A phenylalanine near the end of a helix offers its flat, oily ring to any binder that approaches this site. It belongs to a histone family DNA-binding protein from Desulfurobacteriaceae, and the surface around it takes in the helix, neighbouring strands and loops. The binder is a nanobody. Every structure here, like every gain or loss in binding, comes from computation rather than experiment.

Target sequence: MTKYELVNELRQRVSRKLGKQVRKELIETTVEELLDLIVFKVFGGEEVKIRGFGKFYLKEASPRRARNPKTGEVVNVPPRKVFAFKPSKDIRFVEVK

Starting nanobody: QVQLQESGGGLVMTGGSLRLSCAVSGRTLKYPIMAWFRQAPGKEREFVSGMLWGAGYPYSADSVKDRFTISRDKTKNTVYLQMNSLKPEDTAVYYCAAGRLKNGILDFSEDKFDYWGQGTQVTVSS

The two are predicted to dock like this:
Amino acid sequence: MTKYELVNELRQRVSRKLGKQVRKELIETTVEELLDLIVFKVFGGEEVKIRGFGKFYLKEASPRRARNPKTGEVVNVPPRKVFAFKPSKDIRFVEVK
Amino acid sequence: QVQLQESGGGLVMTGGSLRLSCAVSGRTLKYPIMAWFRQAPGKEREFVSGMLWGAGYPYSADSVKDRFTISRDKTKNTVYLQMNSLKPEDTAVYYCAAGRLKNGILDFSEDKFDYWGQGTQVTVSS
Repeated sequence: MTKYELVNELRQRVSRKLGKQVRKELIETTVEELLDLIVFKVFGGEEVKIRGFGKFYLKEASPRRARNPKTGEVVNVPPRKVFAFKPSKDIRFVEVK
Repeated sequence: QVQLQESGGGLVMTGGSLRLSCAVSGRTLKYPIMAWFRQAPGKEREFVSGMLWGAGYPYSADSVKDRFTISRDKTKNTVYLQMNSLKPEDTAVYYCAAGRLKNGILDFSEDKFDYWGQGTQVTVSS
């Protein structure tokens, strides 16, 4: 399912709940801005928690400091940060055998 | 496609300050990552400071994190490097680089950057 398909279904769901037709442009722009805002807040060092759904956060994937085996010098290793999501237990899957 | 032009380099005394600028033009990347790298004579190019453009939060190499700060001005489409308390070992050609966020990983390894400026010389004298 693509973003465009989600926006179309979202428009239908929102229009039904509000009892009036909602413009596609409003839904599409809201979805895009929401996704961007989550990305920017998380990479800005904030957690984004949506109760009942999950939290978006930044994982440290720092490379280990390394020493050059010939010189003993500590090598500068660029930082690595990983965008991560932890689902709420309300929506986690339990594997069924 | 993406064009980067550094400016603001020059000669400065130990303990001095400089601010480098990087004008960004051309194609707009989705979730751009911007960074400064430097290369001293006889050494490999190394990461200095970087950010995800939209977030604006600075990340810096340990060797410069208390002295050098990346920033940007969205209106001028420009990235900066504020360099304070300069030391002779900061002497290098400084490069502005651009790439895009991939796979949810903010990674400042050199090979993650597709676009590079021509560099600006910074020389710190005793």

Residues are numbered sequentially along each chain, not by an antibody scheme. That phenylalanine is the target's Phe43, and the nanobody's binding loops CDR2 and CDR3 meet over it. Each step changes the parent sequence, the best nanobody so far.

## Step 1: Tyr57→Arg

Tyr57, in CDR2, rests against the target's Gly44, just past the ring. The arginine variant comes out ahead in the prediction and becomes the parent sequence. Arg57 keeps that contact, while the binder's Asp107 gains a salt bridge to target Arg64. Arginine's long stem can probably cover a glycine as a ring does, though the local contacts do not explain the gain.

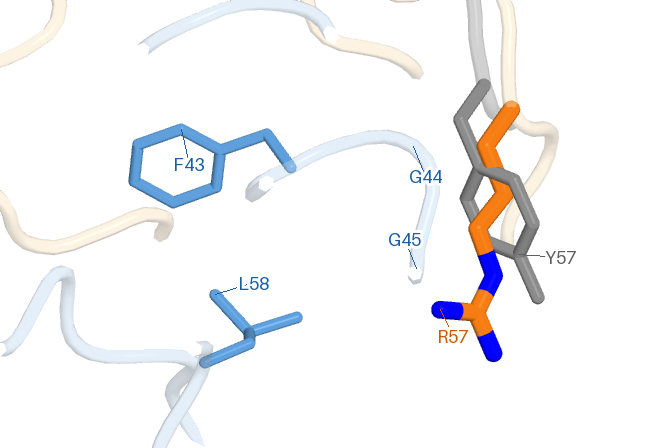
Tyr57→Arg near target Phe43, Gly44 and Gly45, with the old side chain gray, the new one orange and target residues blue. These views use one predicted model apiece and draw its polar contacts as dashes; the text goes by what most predictions agree on, which may be fewer bonds.

## Step 2: Leu52→Asn, Leu101→His, Leu106→Tyr, Asp107→Gly

These leucines, from CDR2 and CDR3, all press on target Phe43. Leu106 also contacts target Lys81, and Asp107 meets target Arg64 and Arg80. The prediction puts the variant far behind, with no reliable binding position. More polar side chains around the ring may be responsible, but the changes cannot be separated.

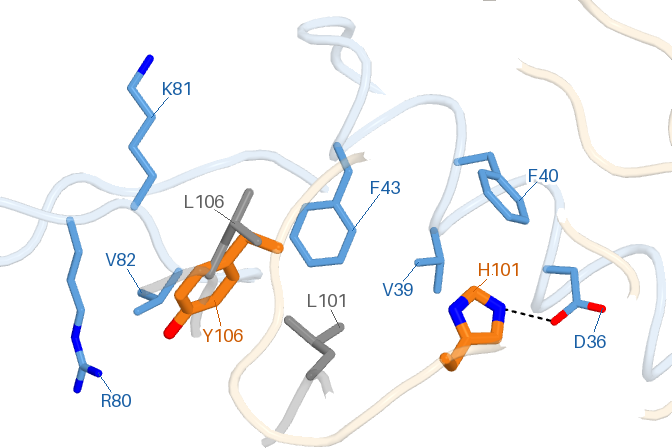
Leu106→Tyr and Leu101→His with target Phe40, Phe43 and Lys81.

## Step 3: Gly54→Ala, Gly104→Thr, Ile105→Val, Ser109→Asp

Gly54 in CDR2 grazes target Phe40. In CDR3, Gly104 forms a backbone hydrogen bond with target Phe83, Ile105 lies on target Arg80 and Val82, and Ser109 hydrogen-bonds to target Arg64. Together the changes come out far behind, and no convincing complex is predicted. CDR3's pairing with the target strand could be disturbed, though no single change can be blamed.

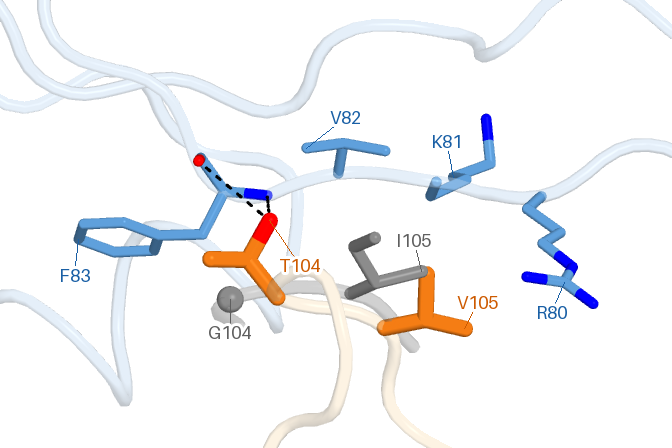
Gly104→Thr and Ile105→Val beside target Arg80 to Phe83.

## Step 4: Thr28→Ser

Thr28, in CDR1, makes no lasting contact with the target, and serine removes only a methyl group. This variant falls far behind in the prediction and has no dependable placement. The contacts offer no explanation.

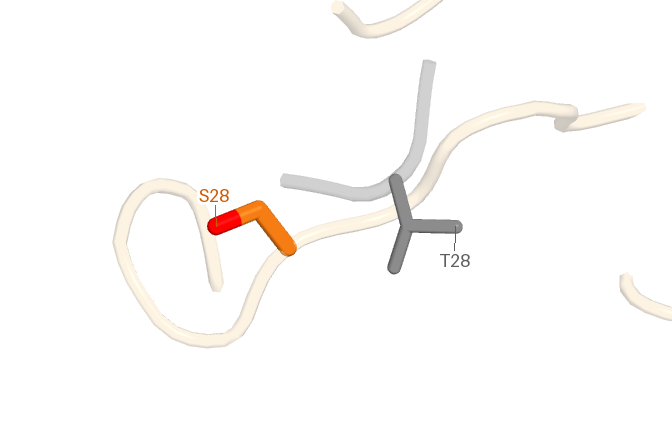
Thr28→Ser, with no target residue close enough to draw.

## Step 5: Tyr59→Asp

Tyr59 in CDR2 hydrogen-bonds to the backbone of target Phe43 and lies against target Lys81. Aspartate comes out behind in the prediction. It forms a salt bridge with Lys81 but loses the hydrogen bond. The binder's Arg57 now pairs with target Glu60, yet also sits near the like charge of Lys81. New charge pairs apparently cannot replace tyrosine's reach and packing.

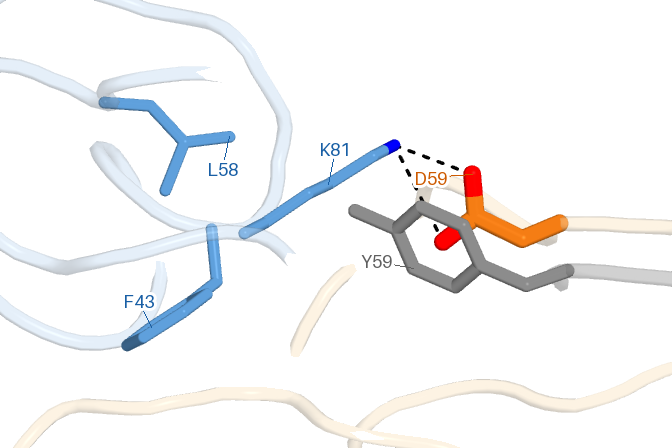
Tyr59→Asp with target Phe43, Leu58 and Lys81.

## Step 6: Tyr59→Gly

Glycine removes the side chain that links target Phe43 and Lys81. The prediction places it behind the parent sequence. Gly59 has no steady partner, and the binder's Ala55 leaves target Phe40, as it also does with aspartate. Both results suggest that the tyrosine helps seat CDR2.

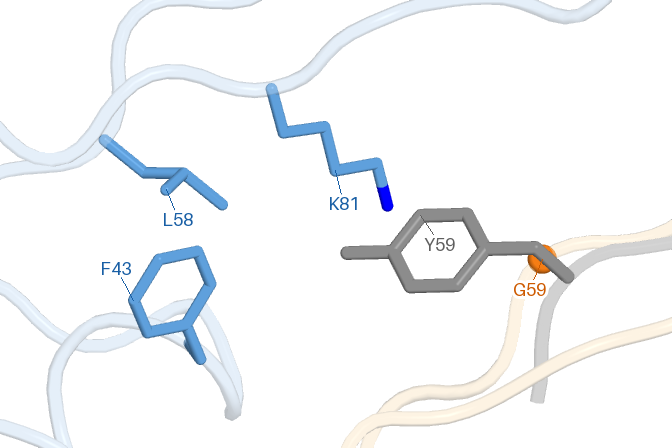
Tyr59→Gly with target Phe43, Leu58 and Lys81.

## Step 7: Leu106→Ala

Leu106 in CDR3 packs against target Phe43 and Lys81, and its backbone hydrogen-bonds to that of Lys81. With alanine, the design comes out far behind and lacks a credible predicted pose. Alanine could make the same backbone bond, so the likely loss is the nonpolar bulk bridging helix and strand.

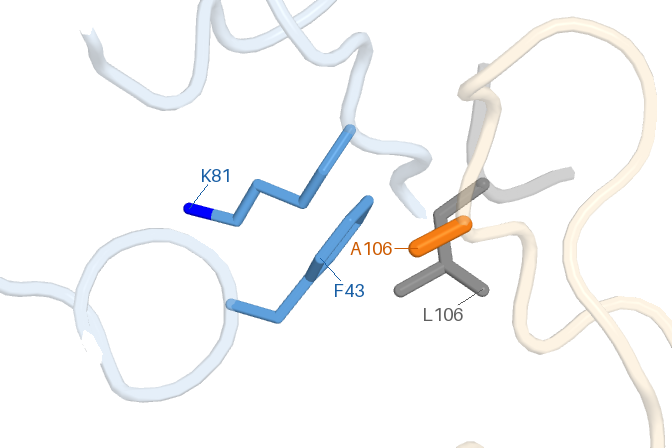
Leu106→Ala beside target Phe43 and Lys81.

## Step 8: Tyr31→Phe, Gly104→Ser, Asp107→Asn, Phe108→Tyr

Tyr31 in CDR1 hydrogen-bonds to target Asp36 and packs on that residue, Val39 and Phe40. In CDR3, Gly104 pairs with target Phe83, Asp107 meets target Arg64 and Arg80, and Phe108 touches target Pro78. The combination lands far behind in the prediction, with its position unresolved. It removes both Tyr31's hydroxyl and Asp107's charge, but their separate costs are unknown.

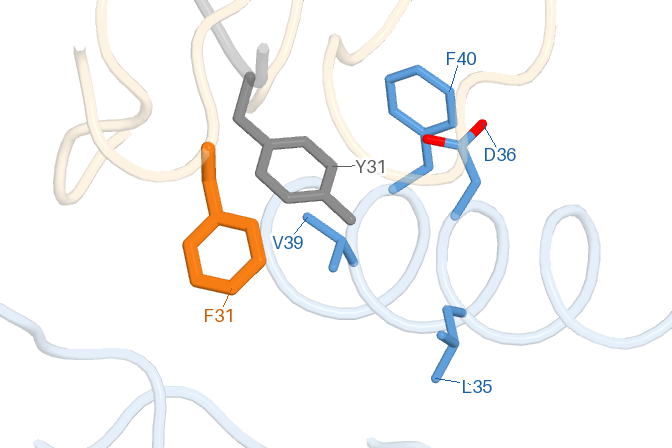
Tyr31→Phe near target Asp36, Val39 and Phe40.

## Step 9: Gly104→Ile

Gly104 meets target Phe83 through its backbone alone. Isoleucine comes out far behind in the prediction. It keeps the hydrogen bond and adds packing on target Phe43 and Phe83, while the binder's Asp107 loses its salt bridge to target Arg64. Extra contact is no guarantee of a better fit: a side chain that branches right next to the backbone may strain this part of CDR3.

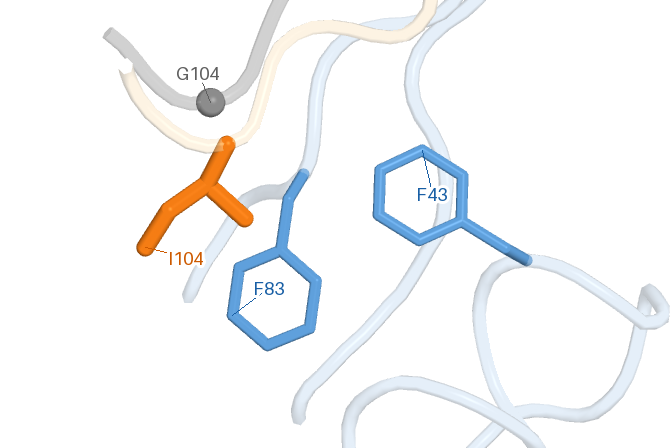
Gly104→Ile with target Phe43 and Phe83.

## Step 10: Ser109→Pro

Ser109 in CDR3 hydrogen-bonds to target Arg64. In the prediction, proline leaves the design behind its parent sequence. Pro109 finds no steady contact. The binder's Lys30 gains a salt bridge to target Asp36, but Tyr59 loses its bond to target Phe43 and Ile105 leaves target Val82. Proline restricts the backbone and may shift the whole loop.

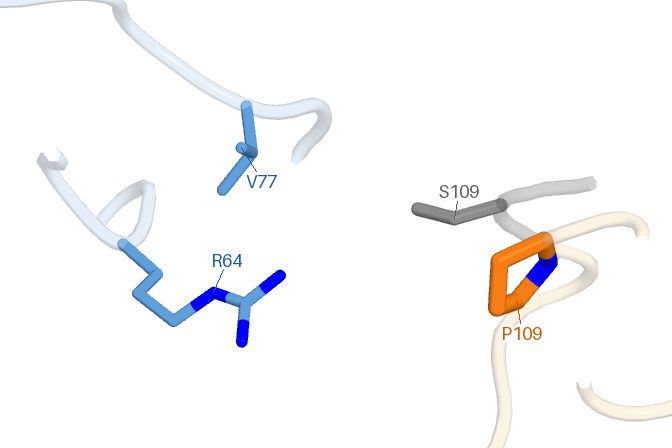
Ser109→Pro near target Arg64 and Val77.

## Step 11: Pro32→Met, Arg100→Gln, Gly104→Leu, Asp111→Glu

Pro32 in CDR1, and Arg100 and Asp111 in CDR3, have no lasting target contacts, while Gly104 makes its backbone bond to target Phe83. This set comes out ahead in the prediction and is carried forward whole.

Leu104 keeps the bond and packs on target Val39 and Phe83, and the other new residues stay clear of the target. The binder's Lys30 gains a salt bridge to target Asp36 and Leu52 reaches target Phe40, while Asp107's bridge to target Arg64 disappears. Leucine branches farther from the backbone than isoleucine and may fit more easily, but its share of the gain is not isolated.

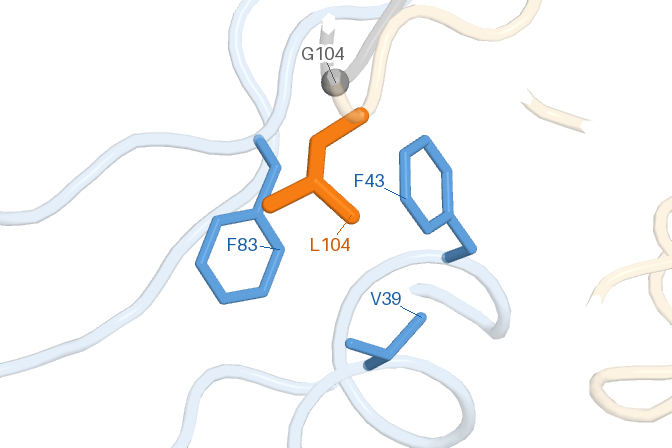
Gly104→Leu with target Val39, Phe43 and Phe83.

## Step 12: Leu106→Glu

Leu106 still lies against target Phe43 and Lys81. Glutamate comes out far behind, and the prediction settles on no trustworthy complex. Although it might pair with the lysine, it would put a charge against the ring. As with alanine, losing a sizeable nonpolar side chain is the likely cause.

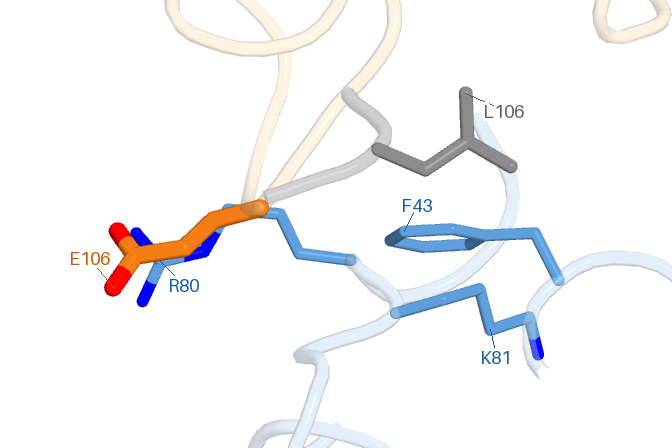
Leu106→Glu, laid onto the parent sequence's pose, with target Phe43, Arg80 and Lys81.

## Step 13: Phe108→Gly

In this parent sequence, Phe108 only brushes target Pro78. The glycine variant trails far behind in the prediction and cannot be placed with confidence. So light a contact hardly explains this. The ring may instead support the shape of CDR3, which glycine would loosen.

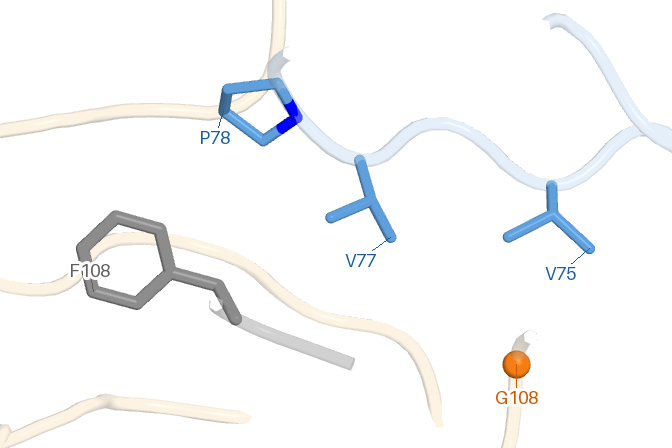
Phe108→Gly, laid onto the parent sequence's pose, near target Val75, Val77 and Pro78.

## Step 14: Tyr31→Leu

Tyr31 spans Asp36, Val39 and Phe40 on the target helix, hydrogen-bonding to the aspartate. Leucine comes out behind in the prediction. It retains only the Phe40 contact, and the binder's Tyr59 loses its bond to target Phe43. A shorter side chain with no hydroxyl probably cannot serve both the polar and oily parts of this patch.

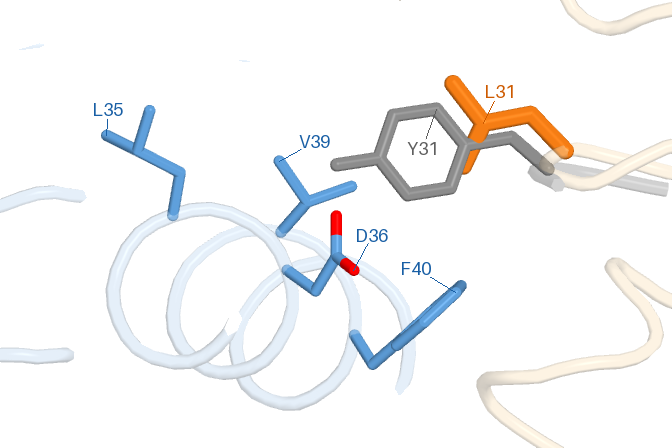
Tyr31→Leu against target Asp36, Val39 and Phe40.

## Step 15: Thr28→Ser

The change from step 4 is made in the current parent sequence, where Thr28 still has no steady target contact. Here it comes out ahead in the prediction and is kept. Ser28 also stays off the target, but the binder's Lys30 now packs on target Phe40 as Leu52 leaves it. CDR1 may settle differently, though the contacts do not explain the reversal. A change's predicted effect can depend on the sequence around it.

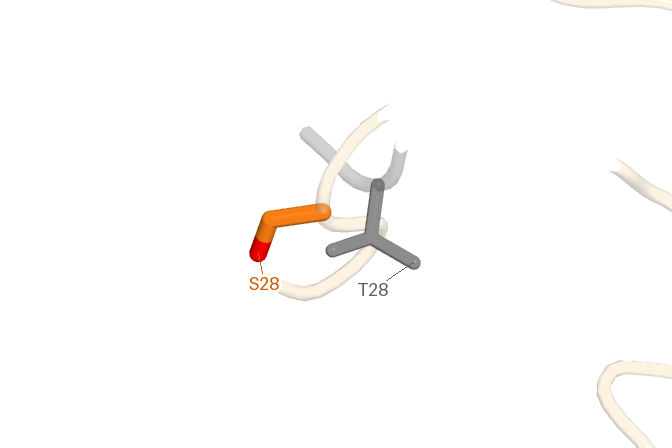
Thr28→Ser, with no target residue within drawing range.

## Step 16: Tyr31→Arg

Arginine replaces the ring and hydroxyl that engage target Asp36, Val39 and Phe40. The prediction leaves this variant behind. Arg31 forms a salt bridge with Asp36 and touches Phe40, but no longer packs on Asp36 or Val39. Leucine loses the same packing, suggesting that broad coverage of the helix matters more than a charge pair.

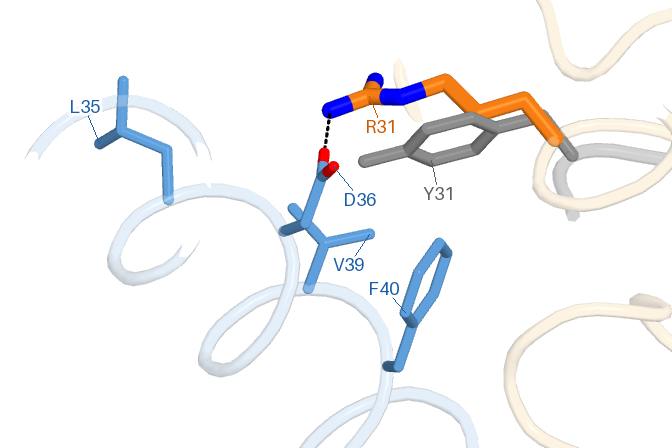
Tyr31→Arg against target Asp36, Val39 and Phe40.

## Step 17: Leu52→Ile, Tyr59→Leu, Leu101→Tyr, Asp107→Glu

Leu52 and Leu101 lie on target Phe43, Tyr59 bonds to its backbone and touches target Lys81, and Asp107 rests on target Arg80. The variant comes out far behind, with no secure predicted arrangement. Reshaping the packing around the ring while removing Tyr59's hydroxyl may be too much, but no one change is singled out.

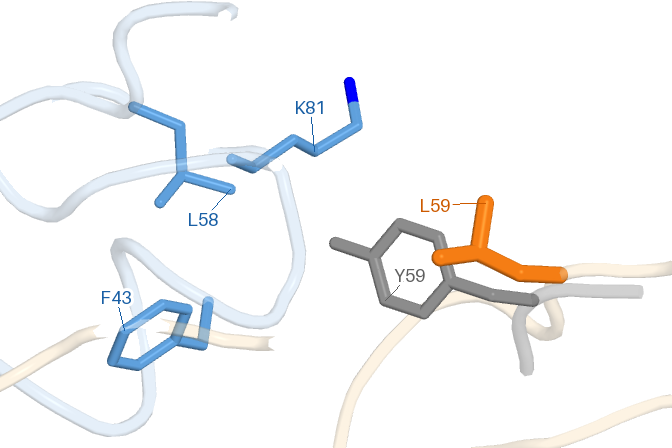
Tyr59→Leu with target Phe43, Leu58 and Lys81.

## Step 18: Gly54→Val, Tyr59→Gly, Leu101→Ile, Phe108→Leu

Gly54 skims target Phe40, Tyr59 engages target Phe43 and Lys81, Leu101 lies on Phe43, and Phe108 rests on target Pro78. These changes finish far behind in the prediction. Val54 packs on Phe40, and Ile101 and Leu108 keep their partners, but Gly59 has none. The binder's Lys30, Tyr31 and Ala55 each lose some packing on the target helix. Tyr59→Gly, unfavorable alone in step 6, probably contributes.

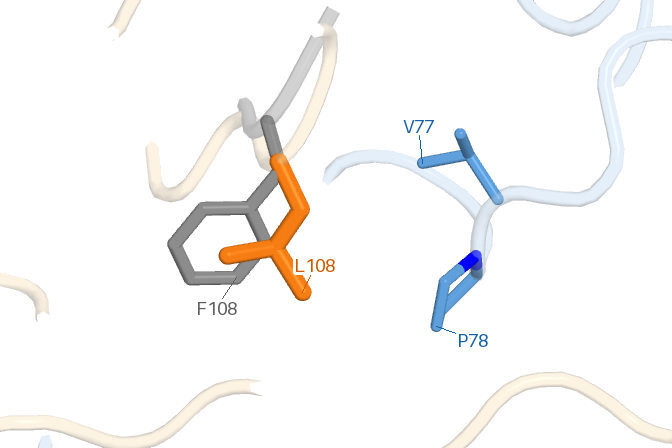
Phe108→Leu beside target Val77 and Pro78.

## What the target wants

The best design is the parent sequence from step 15, carrying Thr28→Ser, Pro32→Met, Tyr57→Arg, Arg100→Gln, Gly104→Leu and Asp111→Glu. It comes out far ahead of the starting nanobody in the prediction, with moderate confidence in the modelled interface.

Final nanobody: QVQLQESGGGLVMTGGSLRLSCAVSGRSLKYMIMAWFRQAPGKEREFVSGMLWGAGRPYSADSVKDRFTISRDKTKNTVYLQMNSLKPEDTAVYYCAAGQLKNLILDFSEEKFDYWGQGTQVTVSS

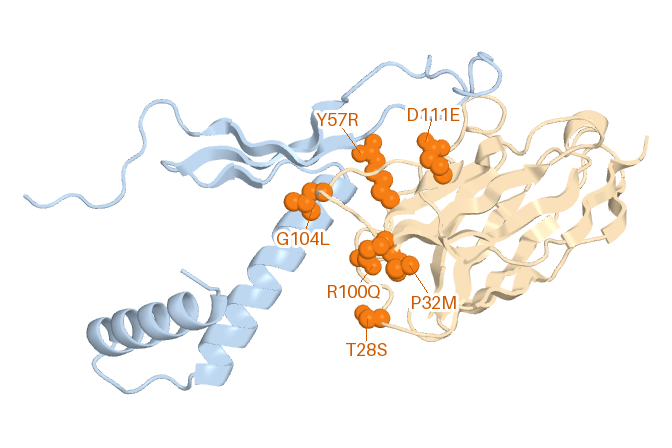
The final complex, with the target pale blue, the binder pale orange and side chains that differ from the start as orange spheres.

The predictions favor a nonpolar cover for target Phe43, supplied by the binder's Leu52, Ala55, Leu101 and Leu106. The evidence is clearest at position 106, where both a small and a charged replacement fall far behind. They also favor backbone pairing of binder residues 104 and 106 with target Phe83 and Lys81. Leucine is accommodated at 104, at least alongside its companion changes.

Tyrosine is preferred at binder positions 31 and 59, where it combines packing with a hydrogen bond, to target Asp36 and the Phe43 backbone respectively. Arginine suits position 57, over target Gly44 and Gly45, and Phe108 is worth keeping despite its light contact.

The predictions discourage isoleucine at 104, glycine at 108, proline at 109, and trading either tyrosine for a salt bridge. At this site they favor side chains that fit the target's nonpolar surface while preserving the hydrogen bonds around it.